The binder covers a patch of a DUF6883 domain-containing protein where helices, strands and loops meet. Lysines, arginines and a glutamate lie there among exposed tyrosines, prolines and other nonpolar side chains.

Target sequence: MELPSKENCYVDERKVTDYLLNTSQMPAAAKARFFISCGFTLDEWPELARALKAHGQTQCVVGTTESAYGAKYEIEGPLKCPDSRSPVVRSVWQIDKDELAPRLITAYPVLK

The starting design is a 64-residue minibinder with three helices: MSRVERRFFRIFLRVYRKARAEGSKASPTDLHFMAMDELDPKEKKDEEEPVAVFLMLAERLGLM

Predicted complex (target, then binder):
Amino acid sequence: MELPSKENCYVDERKVTDYLLNTSQMPAAAKARFFISCGFTLDEWPELARALKAHGQTQCVVGTTESAYGAKYEIEGPLKCPDSRSPVVRSVWQIDKDELAPRLITAYPVLK
Amino acid sequence: MSRVERRFFRIFLRVYRKARAEGSKASPTDLHFMAMDELDPKEKKDEEEPVAVFLMLAERLGLM
Repeated sequence: MELPSKENCYVDERKVTDYLLNTSQMPAAAKARFFISCGFTLDEWPELARALKAHGQTQCVVGTTESAYGAKYEIEGPLKCPDSRSPVVRSVWQIDKDELAPRLITAYPVLK
Repeated sequence: MSRVERRFFRIFLRVYRKARAEGSKASPTDLHFMAMDELDPKEKKDEEEPVAVFLMLAERLGLM
């Protein structure tokens, strides 16, 4: 199963710069350190946005949830990183009620 | 931390400690979602807060 309207999925700039790569606030800093350890940087934040967009477009849906607010899709698979690693990541996307384009909610490593 | 973050923190530690005591084979990601299941639906709306706490705890507990 694929992310519906995957060609239109998008990653908001502030999600990346203010949250996913934000090292200055507990507890969010741990997530940021993960992405930084893979070679992503705040200076080149669009690289993380593009990697997550590609992740949503090319990896498999592993879970879906519907609610009054819309449909949520969990995508899981390797994330291509600047340091040549491809850690398994789960990205979470939501198609809000009455909207068509999936927006990134969050992303995090799958830990075995 | 916010109220949701503190609640997830407590739930995750309890779930983690129980899994360790029982010799569970559950992965850290499995424990993440077991703890998520105890939150109210409104507490899980955007997932950002529980995920952030999960990764902080995973880092501190040597699970990353």

The binder's second helix lies against the target's C-terminal stretch, from Tyr108 to Lys112. Its third helix runs from target Lys72 and Thr106 across a helical face bearing Pro27, Lys31 and Arg33. All structures and outcomes described here are computed predictions, not experimental measurements. Each mutant is made from, and compared with, the best design so far, called the current lead.

## Mutant 1: M1W + E47M + M64L

In the starting binder, Met1 has no steady target contact, Glu47 forms a salt bridge with target Lys72, and Met64 rests on target Phe34 and Leu111. The mutant underperforms in silico by a wide margin, and no reliable complex is predicted. Losing the salt bridge may contribute, but the three effects cannot be separated.

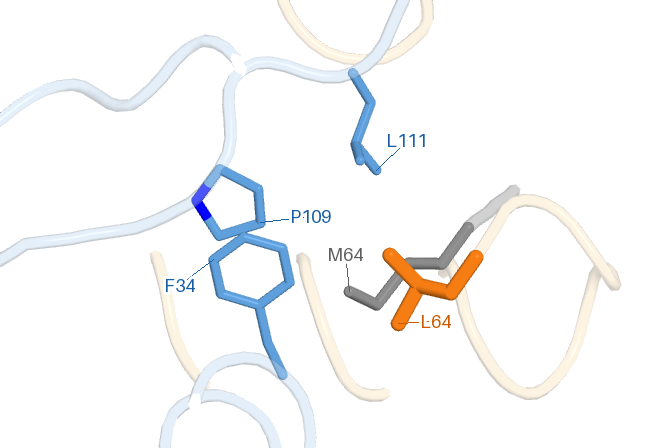
M64L beside target Phe34, Pro109 and Leu111, with the old side chain in gray, the new one in orange and target residues in blue. The close-ups each come from a single predicted structure, whose polar contacts are dashed; the text follows the consensus of the predictions, so the two can differ.

## Mutant 2: H32L + E43G

Binder His32 lies against target Tyr108, while Glu43 sits in a loop without a steady partner. The pair underperforms the current lead in silico, leaving the binder's placement uncertain. Glycine could loosen the loop leading into the third helix, although neither mutation is tested alone.

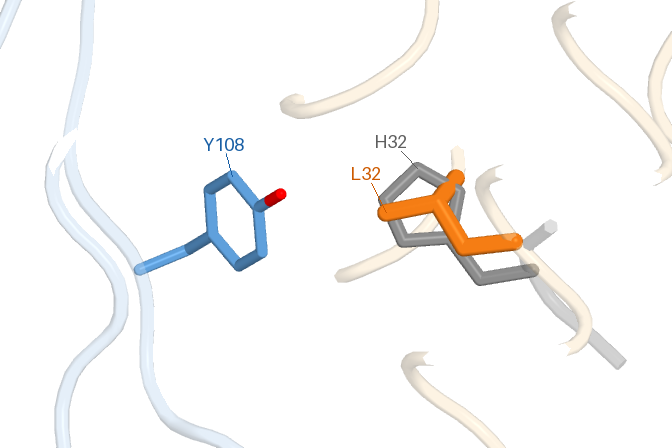
H32L next to target Tyr108.

## Mutant 3: T29D + L55V

Thr29, on the binder's second helix, touches target Val110 and hydrogen-bonds to the Leu111 backbone through both its side chain and its main chain. Leu55, on the third, contacts target Lys31 and Pro109. In silico, this mutant underperforms severely. With no dependable model of the complex, contacts cannot explain why the pair fares poorly in this background.

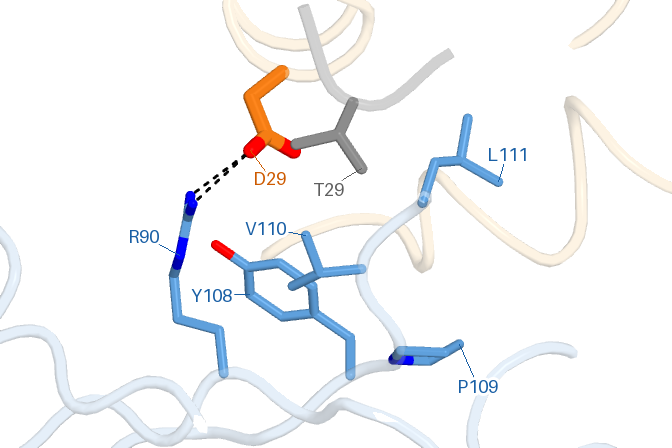
T29D near target Arg90, Val110 and Leu111.

## Mutant 4: K45Y

The binder's loop residue Lys45 leans on target Tyr69, and its backbone hydrogen-bonds to target Lys72. The mutant performs about level with the current lead and is not kept. Tyr45 finds no steady partner, while binder Glu47 gains contact with target Ile105 and no longer sits close to target Glu74. The Lys45 contacts appear dispensable, or are offset by this adjustment.

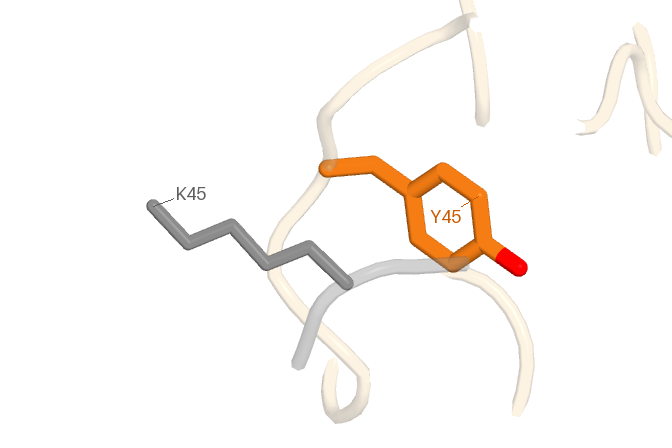
K45Y, with the old binder laid onto the new pose and no target residue near enough to draw.

## Mutant 5: V53Q

Val53, on the binder's third helix, sits against target Pro27. Glutamine here greatly underperforms in silico, and the binder can no longer be placed with confidence. A proline ring offers a nonpolar surface, so a flexible, polar amide is probably a poor substitute for compact valine.

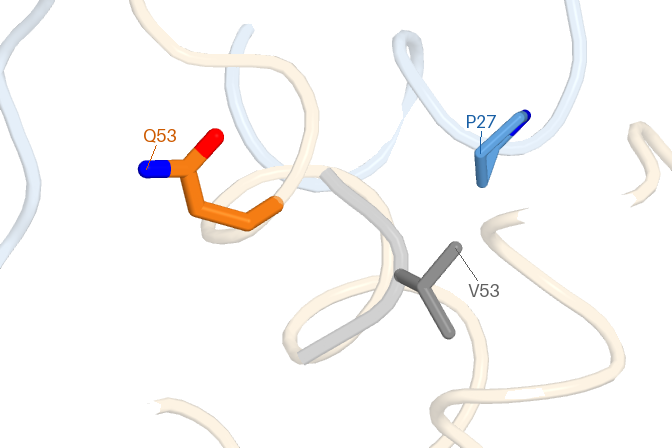
V53Q by target Pro27, with the mutant laid onto the earlier design's pose.

## Mutant 6: E48D + A52P + E59K

Along the binder's third helix, Glu48 forms salt bridges with target Lys15 and Lys31 and hydrogen bonds with target Tyr19 and Thr106. Binder Ala52 touches target Pro27, and binder Glu59 pairs with target Arg33. The combination underperforms heavily in silico and yields no trustworthy complex. A shortened acid, a proline within a helix and a charge reversal facing arginine are all plausible causes.

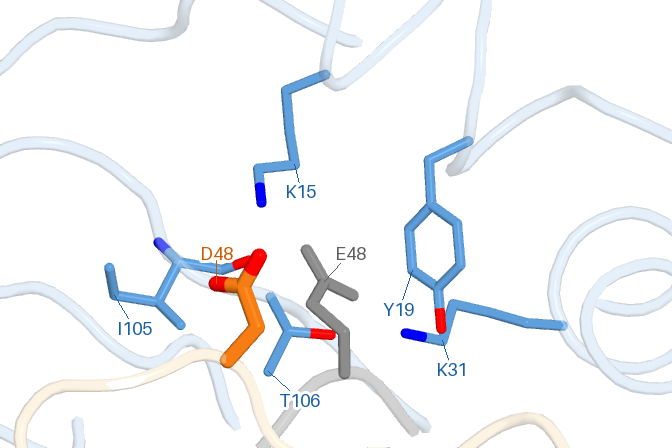
E48D among target Lys15, Tyr19, Lys31 and Thr106, with the mutant overlaid on the earlier pose.

## Mutant 7: L55I + M64Y

Binder Leu55 meets target Lys31 and Pro109, and the terminal Met64 covers target Phe34 and Leu111. This mutant underperforms in silico, with no well-defined binding mode. Both replacements remain largely hydrophobic, so shape may be the difficulty: isoleucine branches nearer the backbone, and tyrosine is bulkier and stiffer than methionine.

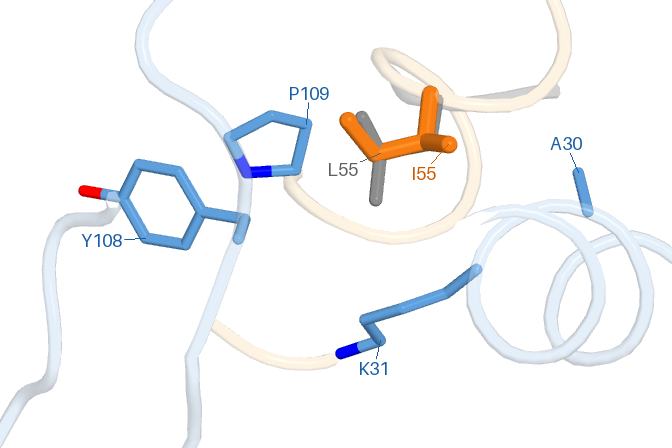
L55I facing target Ala30, Lys31, Tyr108 and Pro109.

## Mutant 8: E47K

At the start of the binder's third helix, Glu47 pairs with target Lys72 but also lies near the like-charged target Glu74. Reversing its charge gives a mutant that underperforms in silico. Lys47 forms a salt bridge with Glu74 instead, and binder His32 loses contact with target Tyr108. Pairing with Lys72 seems the more useful role for this position.

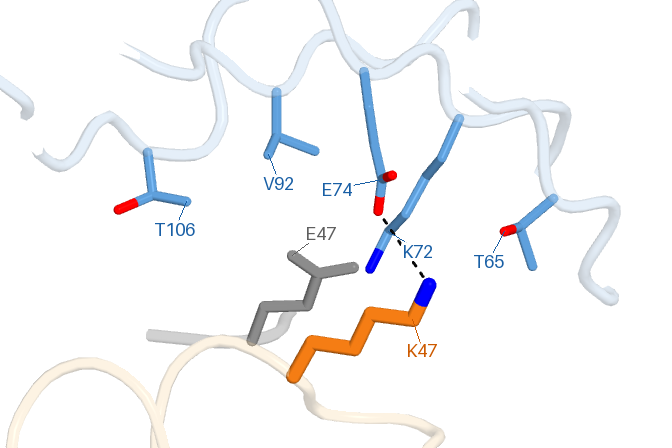
E47K with target Lys72, Glu74 and Val92.

## Mutant 9: F33R

Phe33, on the binder's second helix, lies against target Arg90 and Tyr108. The mutant far outperforms the starting design in silico and becomes the current lead. The new arginine forms a salt bridge with target Glu74, and binder Glu59 gains contact with target Ala30. The likely advantage is that Glu74 acquires a partner while binder Glu47 keeps its own, which apparently outweighs the nearby positive charge of target Arg90.

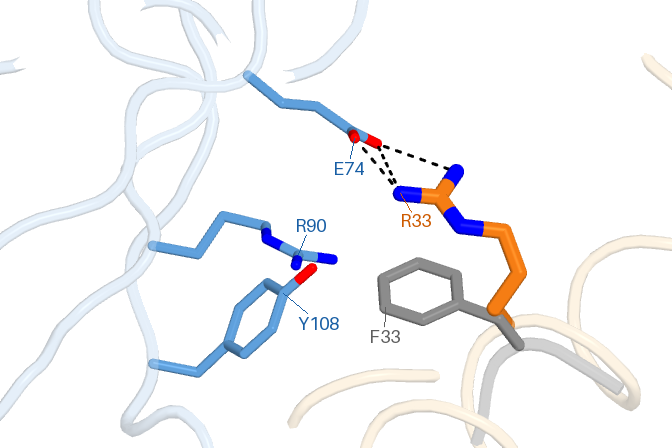
F33R amid target Glu74, Arg90 and Tyr108.

## Mutant 10: H32W + R33N + E48D

In the current lead, His32 touches target Tyr108, Arg33 pairs with target Glu74, and Glu48 engages target Lys15, Tyr19, Lys31 and Thr106. The triple mutant underperforms sharply in silico, and its position on the target is unresolved. Neutral asparagine cannot keep the salt bridge to Glu74, though the bulky tryptophan or shorter acid could also be responsible.

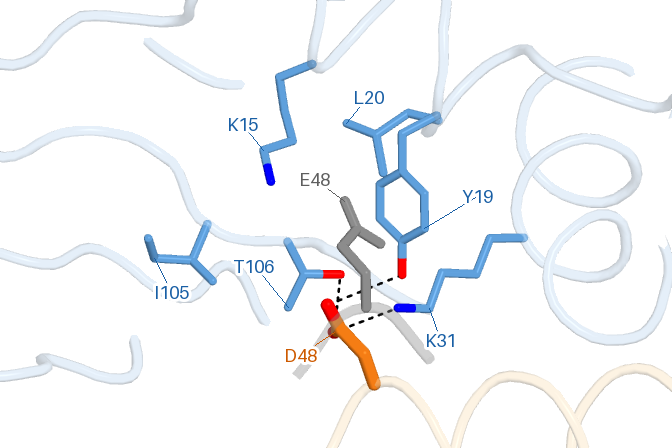
E48D surrounded by target Lys15, Tyr19, Lys31 and Thr106.

## Mutant 11: E47Y

Binder Glu47 is paired with target Lys72 in the current lead. With tyrosine in its place, the design underperforms in silico. Tyr47 lies against target Lys72 and Val92 and hydrogen-bonds to target Glu74, while the backbone of binder Lys44 loses its hydrogen bond to Lys72. As with E47K, the new contacts do not seem to compensate for removing the acid opposite that lysine.

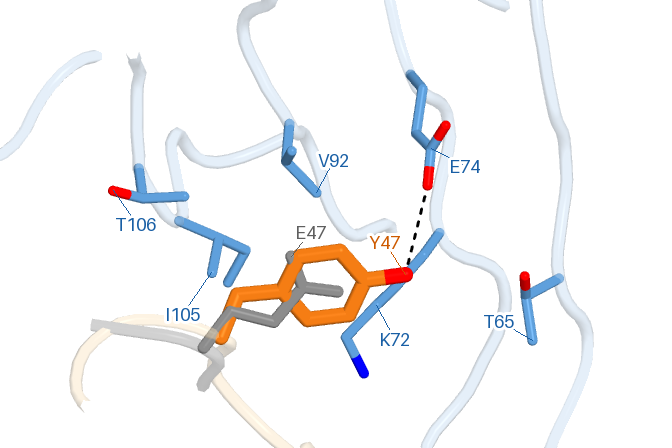
E47Y alongside target Lys72, Glu74 and Val92.

## Mutant 12: E5Q + E48A + L55N

Glu5, on the binder's first helix, touches target Pro27. Binder Glu48 bridges target Lys15 and Lys31, and binder Leu55 covers target Ala30, Lys31 and Pro109. In silico the mutant underperforms by a large margin, and no credible arrangement emerges. Alanine cannot form salt bridges and asparagine puts a polar group into a nonpolar contact, so either could be costly.

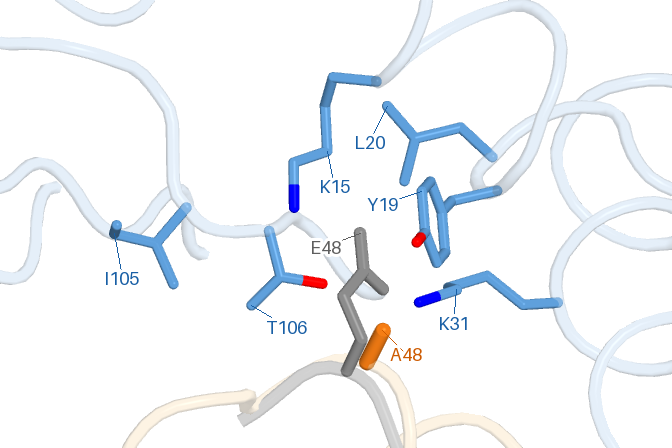
E48A near target Lys15, Tyr19, Lys31 and Thr106, with the mutant superimposed on the earlier pose.

## Mutant 13: V53E + L55Y

Binder Val53 contacts target Pro27, and binder Leu55 sits over target Ala30, Lys31 and Pro109. This pair greatly underperforms the current lead in silico, without a reliable predicted interface. The result agrees with V53Q in suggesting that polar side chains suit position 53 poorly, although tyrosine might also crowd position 55.

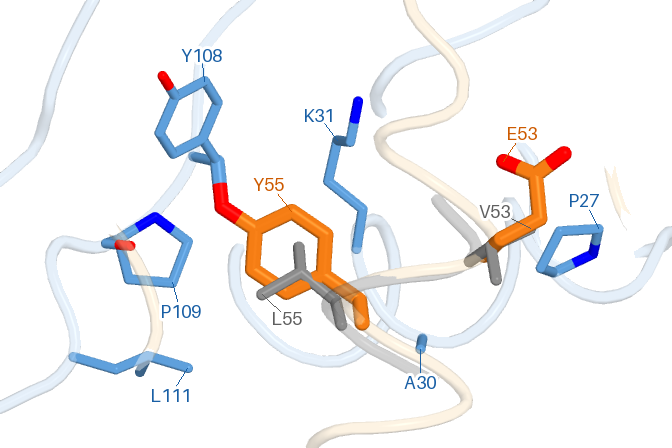
V53E + L55Y with target Pro27, Ala30, Lys31 and Pro109.

## Mutant 14: V53I

The mutation adds one carbon to binder Val53, which rests on target Pro27. Performance in silico is essentially unchanged, and valine is retained. Ile53 keeps the proline contact, supporting the inference that nonpolar character matters more here than a small difference in size.

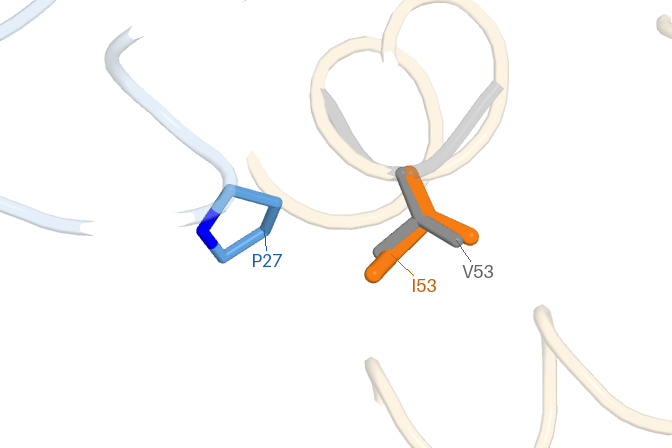
V53I against target Pro27.

## Mutant 15: T29S

Binder Thr29 touches target Val110 and hydrogen-bonds to the backbone of target Leu111. The serine mutant roughly matches the current lead in silico and is not carried forward. Ser29 preserves the hydrogen bonds but gives up the Val110 contact, suggesting that threonine's methyl group contributes little.

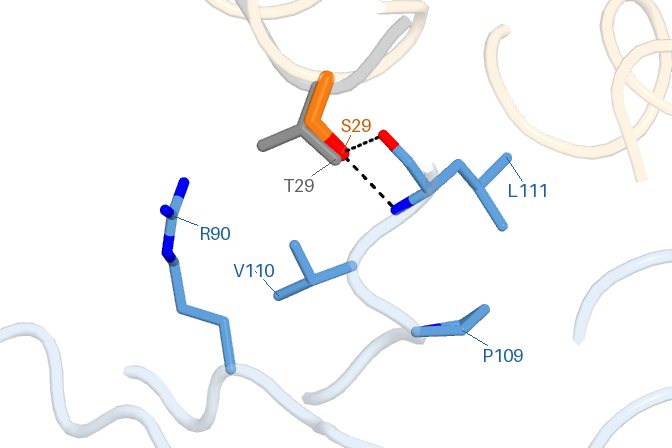
T29S beside target Arg90, Val110 and Leu111.

## Mutant 16: E48D + V51W

Binder Glu48 reaches target Lys15, Tyr19, Lys31 and Thr106, and Val51, a helical turn away, fits against target Lys31 and Tyr108. Together the mutations underperform severely in silico, leaving no dependable pose. Aspartate may be too short for the polar network, or tryptophan too large for the space that valine occupies.

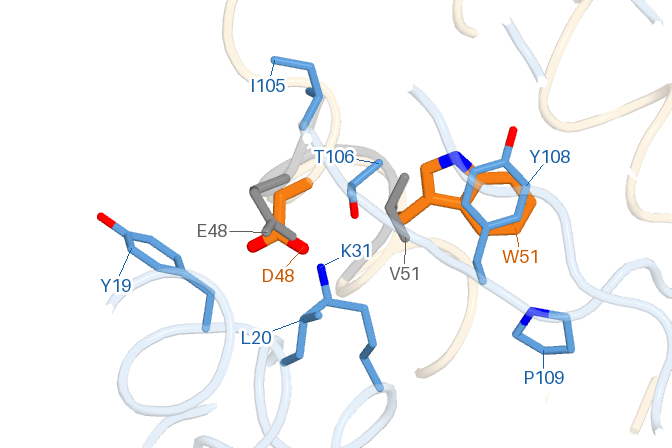
E48D + V51W near target Tyr19, Lys31, Thr106 and Tyr108, with the mutant laid onto the earlier pose.

## Mutant 17: T29D + L55V

The mutations of mutant 3 are now made in a binder carrying F33R, where Thr29 contacts target Val110 and Leu111, and Leu55 contacts target Ala30, Lys31 and Pro109. The mutant outperforms the current lead in silico, and both mutations are kept.

Asp29 forms a salt bridge with target Arg90, retaining the Val110 contact and the main-chain hydrogen bond to Leu111 but not the side-chain one. Val55 keeps target Ala30 and Lys31 but no longer reaches Pro109, and binder Glu59 loses contact with Ala30. Asp29 may ease repulsion between binder Arg33 and target Arg90, which could help explain why the same pair fares so differently with Phe33. Neither mutation is isolated, however.

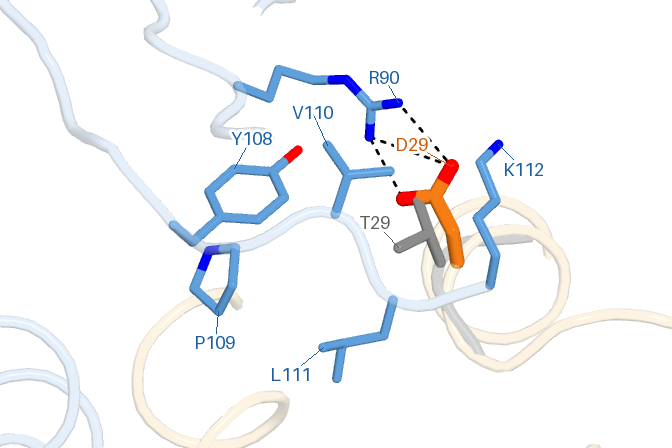
T29D with target Arg90, Tyr108, Val110 and Leu111.

## Mutant 18: H32L + K45Y + F54Y

On the binder, His32 touches target Tyr108, Lys45 contacts target Tyr69 and Lys72, and Phe54 rests on target Leu111. In silico this combination outperforms the current lead and replaces it.

Leu32 and Tyr54 keep their predecessors' partners, while Tyr45 has no steady contact. Binder Glu47 gains contact with target Val92, and binder Lys44 loses its backbone hydrogen bond to target Lys72. These shifts do not clearly explain the gain. Leucine may suit the Tyr108 ring, in which case mutant 2 would reflect E43G or the earlier background, but no single mutation can be credited.

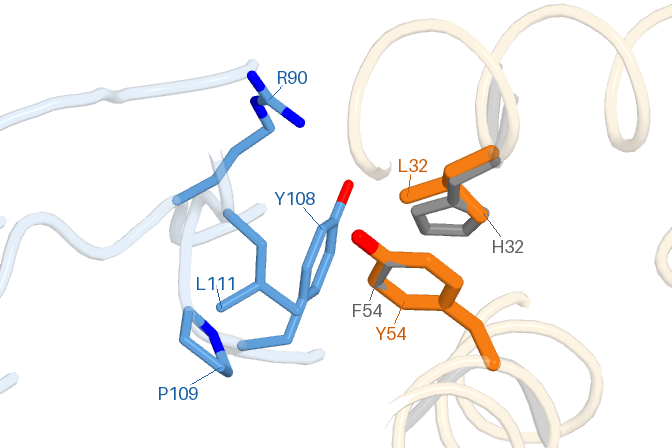
H32L + F54Y around target Arg90, Tyr108, Pro109 and Leu111.

## Mutant 19: S27N + L32F + E48S

The binder's loop residue Ser27 touches target Lys112, and its Leu32 meets target Tyr108. Binder Glu48 contacts target Tyr19, pairs with Lys31 and hydrogen-bonds to Thr106. The mutant underperforms heavily in silico.

Asn27 and Phe32 keep the same partners. Ser48 still touches Tyr19 and hydrogen-bonds to it through the backbone, but the links to Lys31 and Thr106 disappear, as does the contact of binder Tyr54 with target Leu111. Loss of the glutamate is a likely cause, though the other mutations may contribute.

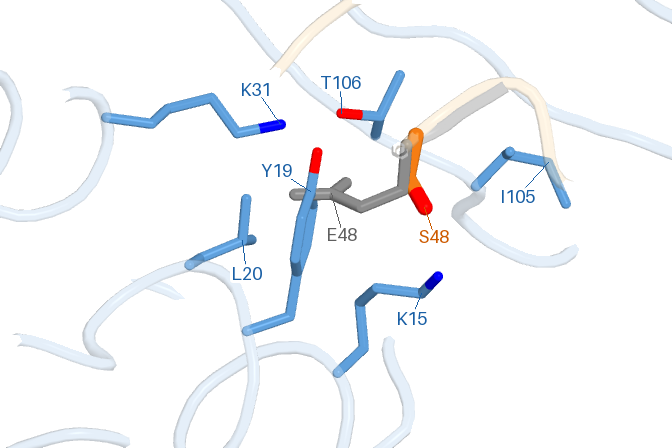
E48S among target Lys15, Tyr19, Lys31 and Thr106.

## The final design and what the target favors

The best design is mutant 18, which carries T29D + H32L + F33R + K45Y + F54Y + L55V. It far outperforms the starting design in silico, and its interface is predicted with confidence.

Final sequence: MSRVERRFFRIFLRVYRKARAEGSKASPDDLLRMAMDELDPKEKYDEEEPVAVYVMLAERLGLM

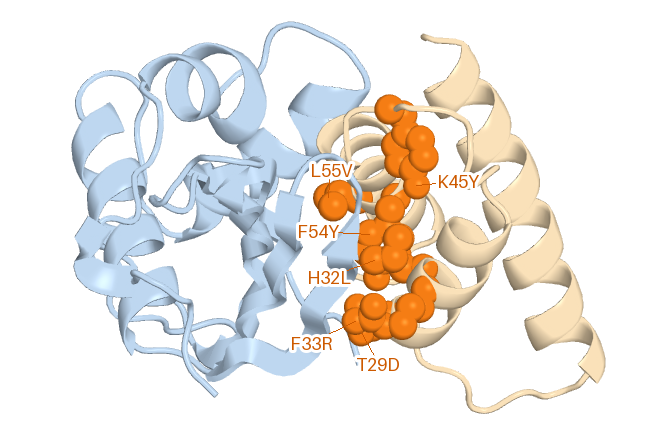
The whole final complex, with the target in pale blue, the binder in pale orange and side chains that differ from the start as orange spheres.

The predictions favor a binder that matches this target's charges individually. Binder Arg33 opposite target Glu74 is the only gain traced to a single mutation, and binder Glu47 opposite target Lys72 is preferred to lysine or tyrosine. Binder Glu48 appears to anchor the site at target Lys31 and Thr106: every mutant replacing it underperforms greatly, though always alongside other mutations. Binder Asp29 pairs with target Arg90, and binder Glu59 with target Arg33.

Between these charges, the models favor close nonpolar packing: valine or isoleucine at binder position 53 against target Pro27, and modest aliphatic side chains at 32, 51 and 55 against target Tyr108, Lys31 and Ala30. Target Leu111 is held by an aromatic ring at binder position 54, by binder Met64 and by a main-chain hydrogen bond from position 29.

The predictions argue against polar residues at 53, removing the acid at 47 and, less directly, shortening Glu48 or placing large rings at 51 or 55. They also favor judging mutations in context, since T29D + L55V helps only once F33R is present.